# Design review: a minibinder for a 3CxxC-type domain-containing protein

The target is a 3CxxC-type domain-containing protein from leotiomyceta.

Target sequence: MAKSKSHNPQGKAPQRKPKKTHSMFTDLHADVSKRLQLDGLTFVFHPQDDDRSCSQEYETFVMGRFECHNAQCRQEGWSSKKIAIVIRMYNTQRYNARVYHQRCRSCKQLSRPILDVESYIDRVTYRLKKWSGIEMEVLSYTGRTGDLPHASALCEGCKAGRCQNRRTGLY

Starting binder sequence: MDEIRFESSNDAEMEAEFFIAFLRRQYEANGSVAQDDLEAFRETFGGLPEEVRAEAASLLSEFQ

All structures and binding outcomes here are computed predictions, not assay results.

## Helices 1 and 3

The first candidate makes E15Q, F22W and V52L in the starting binder. The takeaway is that predicted binding deteriorates sharply. Originally, E15 on helix 1 hydrogen-bonds to target T60 and forms a salt bridge with target R123. F22 rests against target M63, K81 and D116, and V52 on helix 3 meets target L139. The variant cannot be placed reliably, so the loss cannot be traced to one substitution.

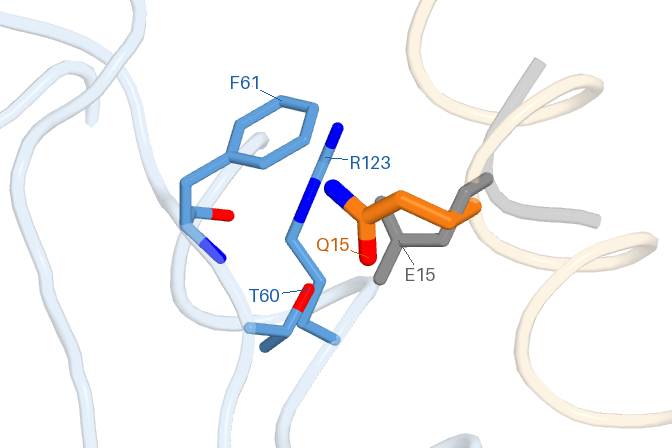
E15Q near target T60, F61 and R123, with the old side chain gray, the new one orange and target residues blue. Throughout, dashed lines are the polar contacts of just the one model drawn; only those that persist from model to model count as bonds in the text.

Next comes F22W alone. Binding-wise, this variant is predicted to be improved, and it becomes the parent, the design on which subsequent candidates are built. The pose shifts, but tryptophan keeps the same target partners, M63, K81 and D116. Its larger ring plausibly covers them more fully. The earlier loss now points toward E15Q, V52L or the combination.

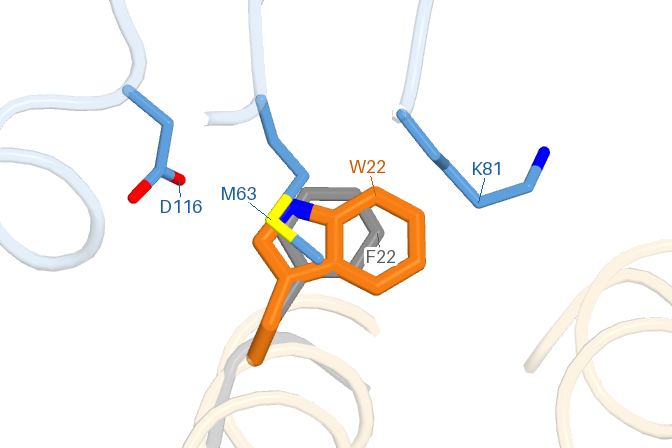
F22W beside target M63, K81 and D116.

## Helix 2 and the start of helix 1

A40I and F45R both alter helix 2. In silico, affinity declines relative to the parent. A40 lies against target K81, whereas the bulkier I40 meets target L148 in a shifted pose. Position 45 has no stable contact in either form. New packing by binder E13 on target V138 and S140, and binder A16 on target Y141, does not compensate.

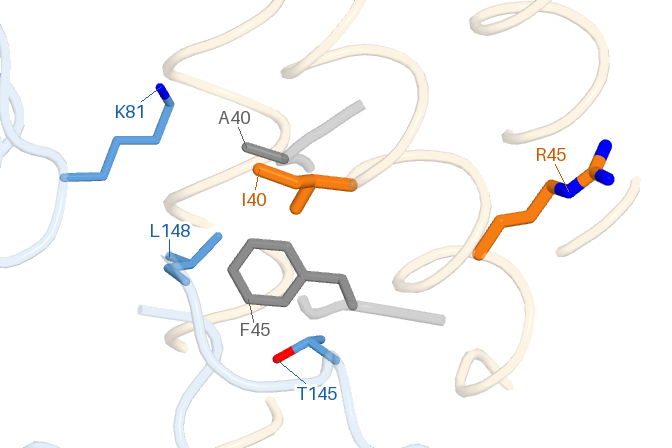
A40I and F45R with target K81, T145 and L148.

The pair N10D and D37S is annotated as affinity-reducing in the prediction. Binder position 10 only grazes the target around Y126 and V138, before and after. D37 forms a salt bridge with target K81, which the short, neutral serine hardly reaches as the pose shifts. Losing that charge pair is a likely cost, though it is not tested separately.

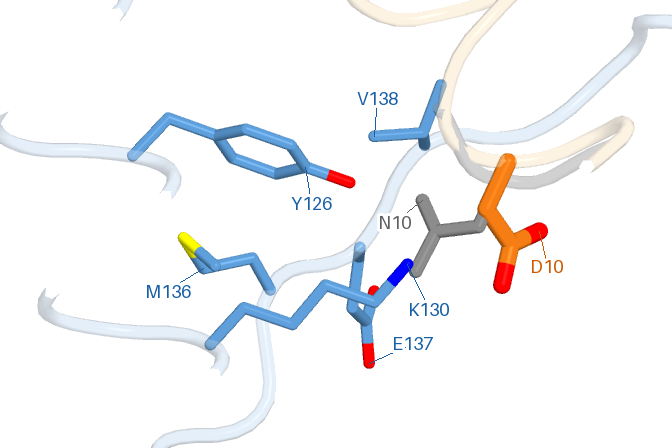
N10D near target Y126, K130, M136 and V138.

## The target-facing side of helix 1

With the F22W parent as the baseline, E15Y greatly lowers predicted affinity. Glutamate links target T60 and R123, while the tyrosine variant has no dependable placement. A bulky, neutral ring is probably a poor replacement for a carboxylate facing arginine.

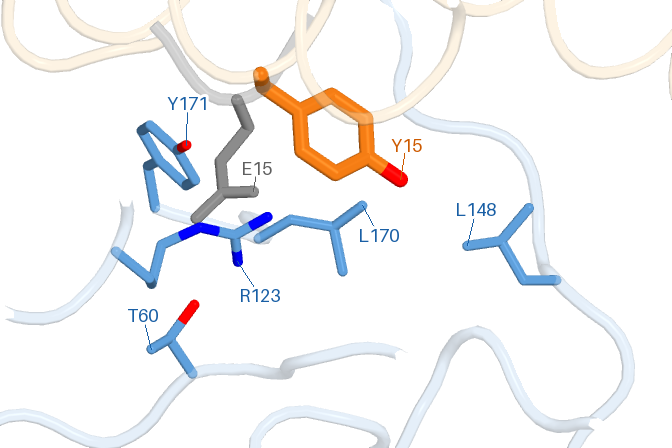
E15Y with target residues including T60 and R123.

For E13V, E15N and F19E together, the takeaway is a steep fall in modelled binding. N15 hydrogen-bonds to target R123 but lacks the salt bridge and the bond to target T60. E19 still touches target M63 and replaces aromatic packing on target K81 with a salt bridge, while binder D37 loses that lysine. In the shifted pose, position 13 trades a glancing contact with target V138 for target Y141, which binder P49 also meets. The new charge pair may merely displace an existing one.

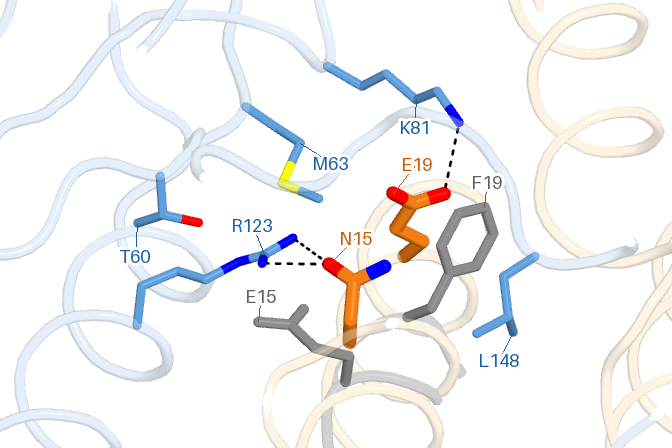
F19E and E15N with target T60, M63, K81 and R123.

Binding-wise, the candidate with M14L and R25K is predicted to be severely impaired. In the parent, M14 sits against target Y126, and R25 pairs with target D116 while lying along target E118. No reliable complex emerges for the variant. Both substitutions preserve chemical class, suggesting that shape or reach matters at one or both sites.

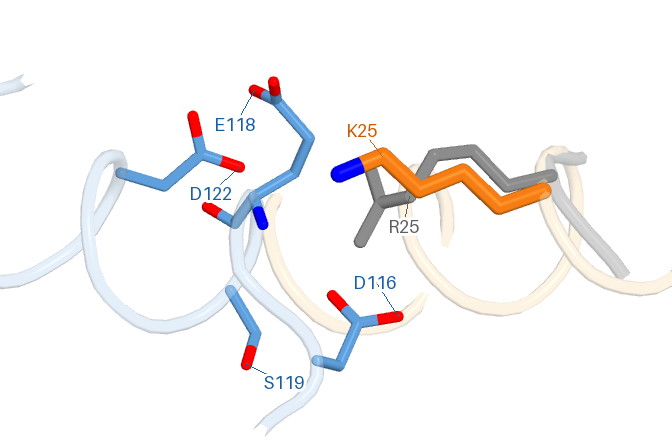
R25K near target D116, E118, S119 and D122.

With E15N and T44I, computed affinity falls far below the parent's. T44 has no persistent target contact, whereas E15 engages target T60 and R123. The variant's placement is uncertain, but every replacement of E15 removes its charge and accompanies a large loss, making E15N the likelier cause.

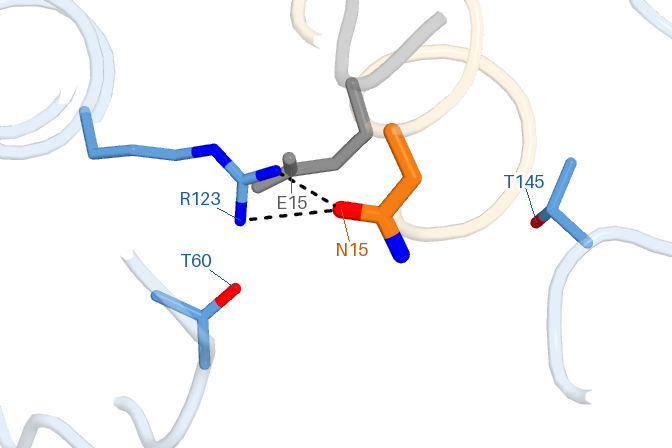
E15N with target T60, R123 and T145.

D11L registers as strongly affinity-reducing in the model. The binder's aspartate forms salt bridges with target R127 and K130, and both touches and hydrogen-bonds to target Y126. Leucine can supply none of those polar interactions, which may be why no credible bound arrangement appears.

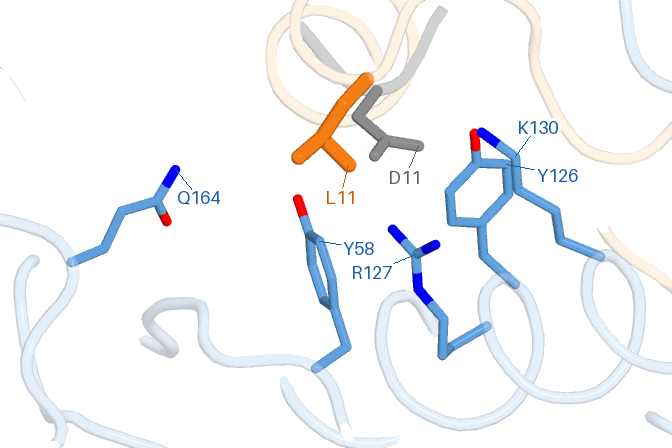
D11L near target Y126, R127 and K130.

Against the same parent, R25H lowers expected affinity by a wide margin and leaves the binder without a trustworthy pose. Histidine is shorter than arginine and mostly uncharged at neutral pH, so it probably cannot maintain the salt bridge to target D116 or the packing along target E118.

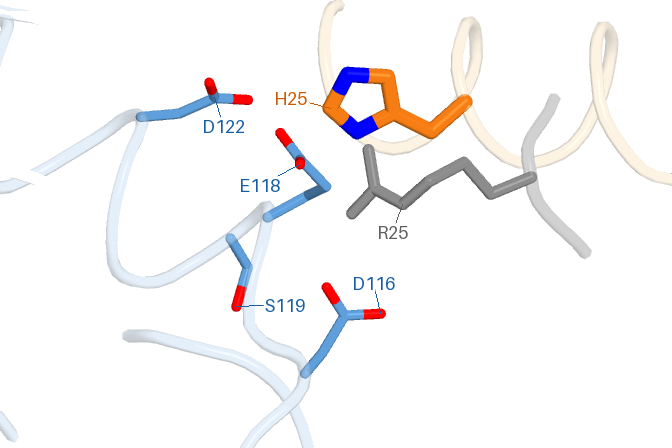
R25H near target D116, E118, S119 and D122.

## The patches around target Y58 and V138

The next candidate combines E7Q in the N-terminal loop with E55Y on helix 3. The takeaway is that predicted binding improves, and both join F22W in the parent. Position 7 exchanges a salt bridge with target R127 for packing on target Y58. Y55 reaches target V138, where E55 had no lasting contact.

As the pose shifts, binder E13 also settles against target V138 and binder E17 hydrogen-bonds to the backbone of target L139, while binder E15 loses its bond to target T60. Better coverage of nonpolar surface may explain the gain, but neither substitution can be credited alone.

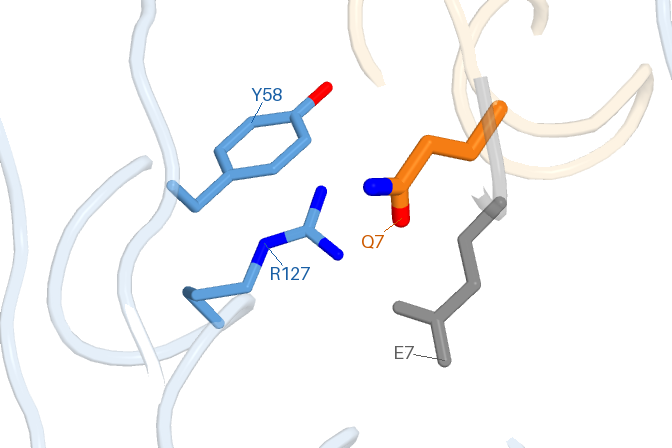
E7Q with target Y58 and R127.

In binding terms, the E17Q variant is modelled as heavily impaired. E17 touches target V138 and bonds to the target L139 backbone. Glutamine holds neither contact, and binder Y55 leaves target V138 as the pose moves. A carboxylate may be the better acceptor for a backbone NH, despite the similar size of the two side chains.

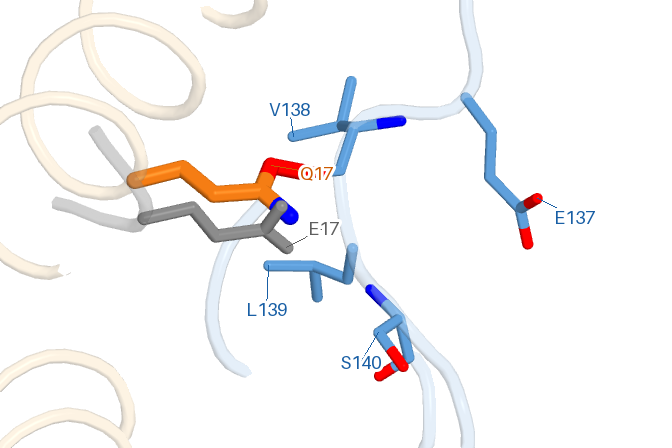
E17Q beside target E137, V138, L139 and S140.

## Along helix 1

In silico, M14I drops affinity far below that of the parent. Both side chains contact target Y126 and V138, but the pose shifts, and packing is lost between binder D11 and target Y126 and between binder E17 and target V138. Flexible, unbranched methionine may fit where branched residues do not, which would also be consistent with the candidate containing M14L.

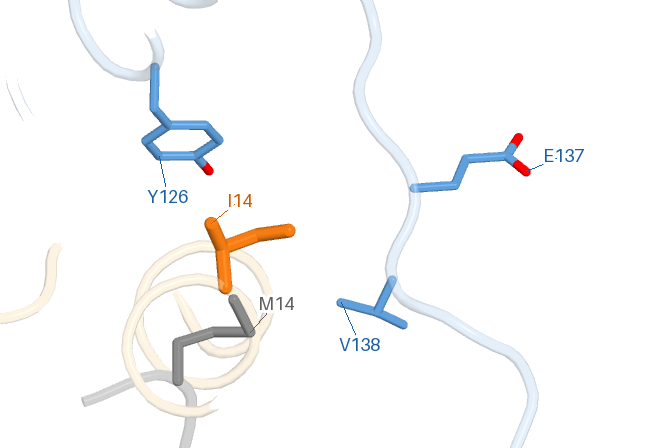
M14I with target Y126, E137 and V138.

The predicted annotation for Y27R is roughly affinity-neutral. Neither side chain engages the target consistently, which probably explains why so large a chemical change matters so little. The parent keeps Y27.

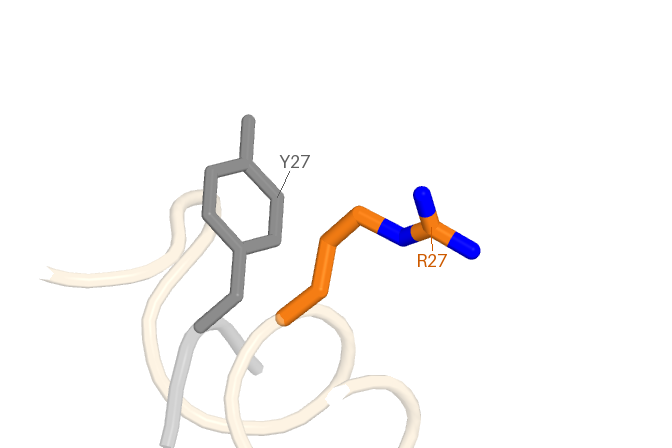
Y27R, with no target residue close enough to be drawn.

Taking the parent as the baseline, Q7E, E17I and W22F together lower computed affinity sharply. Position 7 loses target Y58. I17 still touches target V138, but its side chain cannot hydrogen-bond to target L139. F22 keeps tryptophan's partners with a smaller ring. In the shifted pose, binder E15 regains target T60, while binder D11 and A40 lose packing on target Y126 and K81, respectively. Reversing the favorable F22W probably contributes, though its share is unknown.

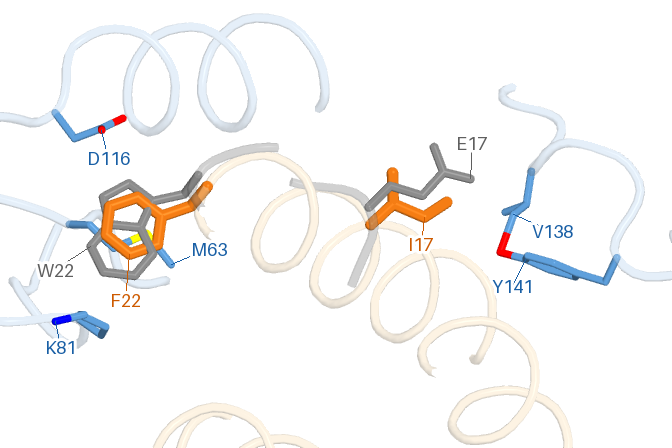
W22F and E17I with target M63, K81, D116 and V138.

## The N-terminal loop and helix 1

The takeaway for E3W is that predicted binding deteriorates. E3 only brushes target F61 and K82, whereas tryptophan meets target D147 in a different pose. The large ring may favor an alternative arrangement that suits the rest of the binder less well.

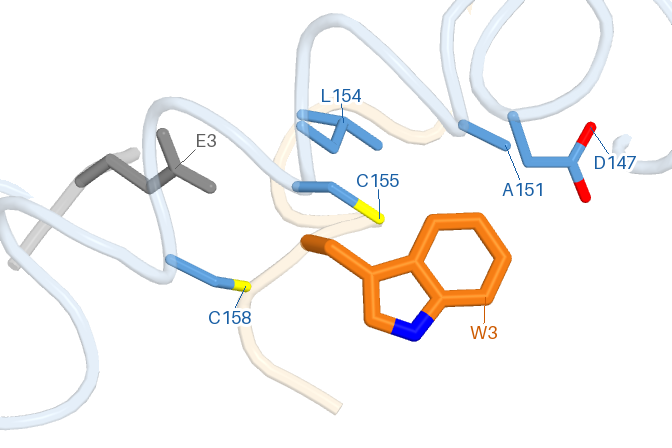
E3W with target D147, A151, L154, C155 and C158.

Binding-wise, the combination of D11V, E17I and F18H is predicted to be badly impaired, and its position on the target is unresolved. It removes the carboxylate facing target R127 and K130, and the one bonded to target L139. It also puts a smaller, more polar ring where F18 lies across target D122, R123 and Y126. Any of these could be costly.

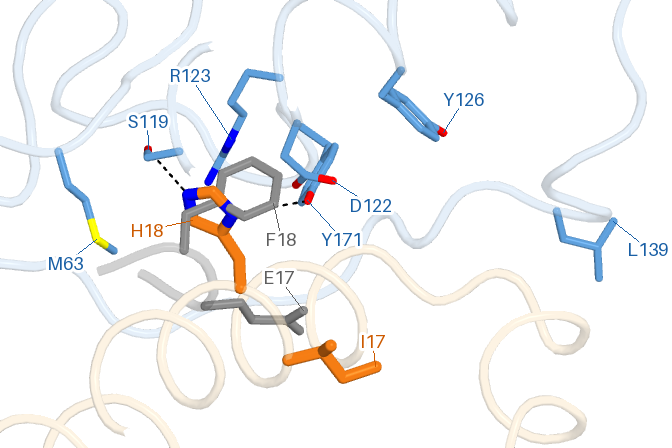
F18H and E17I with target D122, R123, Y126 and L139.

With R5Y, S9V and E13F, computed affinity improves over the parent, and all three are carried forward. R5 only skims target Y58, while Y5 makes a backbone hydrogen bond to it, so any benefit from the ring may be indirect. V9 gives up serine's faint contact with target L154. F13 keeps target V138 as its partner and offers it a more hydrophobic surface. The pose shifts, and binder E17 loses its bond to target L139, so that bond is evidently dispensable here. The contacts do not single out one substitution.

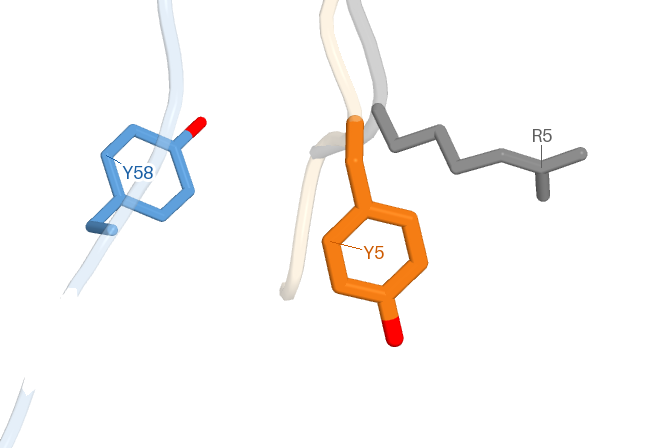
R5Y beside target Y58.

Relative to this new parent, R25P greatly lowers predicted affinity. The salt bridge to target D116 and the packing on target E118 disappear, and the pose shifts. Proline may also distort helix 1, although the histidine result suggests that losing arginine is damaging in itself.

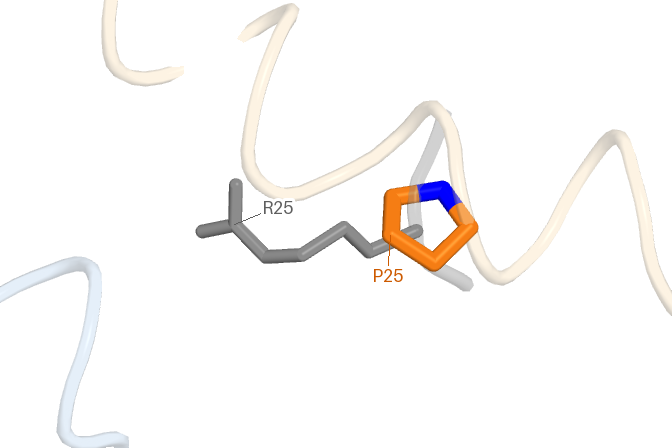
R25P, with no target residue near enough to be drawn.

## What the target wants from a binder

The best design of the series carries R5Y, E7Q, S9V, E13F, F22W and E55Y. Its predicted binding is far better than that of the starting binder, and its interface is modelled with confidence.

Final binder sequence: MDEIYFQSVNDAFMEAEFFIAWLRRQYEANGSVAQDDLEAFRETFGGLPEEVRAYAASLLSEFQ

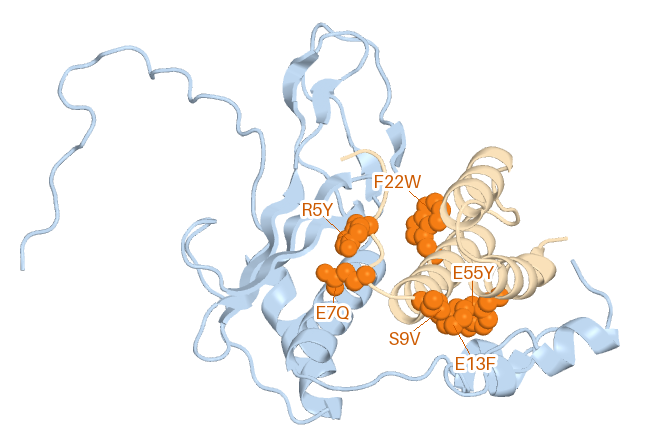
The whole final complex, with the target pale blue, the binder pale orange and side chains that differ from the start as orange spheres.

The predictions favor a helix 1 whose charges complement the target: aspartate at position 11 for target R127 and K130, glutamate at 15 for target R123, and arginine at 25 for target D116. Replacing any one alone causes a large predicted loss. Glutamate is also preferred at 17, although its backbone bond does not persist in the final design. Aspartate at 37 on helix 2 appears useful against target K81, on evidence from combined substitutions only.

Between these charges, the predictions favor methionine at binder position 14 against target Y126, and tryptophan at 22 against target M63, K81 and D116. Binder F18 and F19 complete this nonpolar face, though neither is varied alone. At the edges, the favored combinations place aromatic residues at 13 and 55 against target V138, and tyrosine at 5 and glutamine at 7 beside target Y58.

The predictions argue against neutralizing the charged anchors, putting a branched side chain at binder position 14, or adding tryptophan at 3. Conservative substitutions deserve caution at this interface, and a new contact does not by itself imply better predicted binding.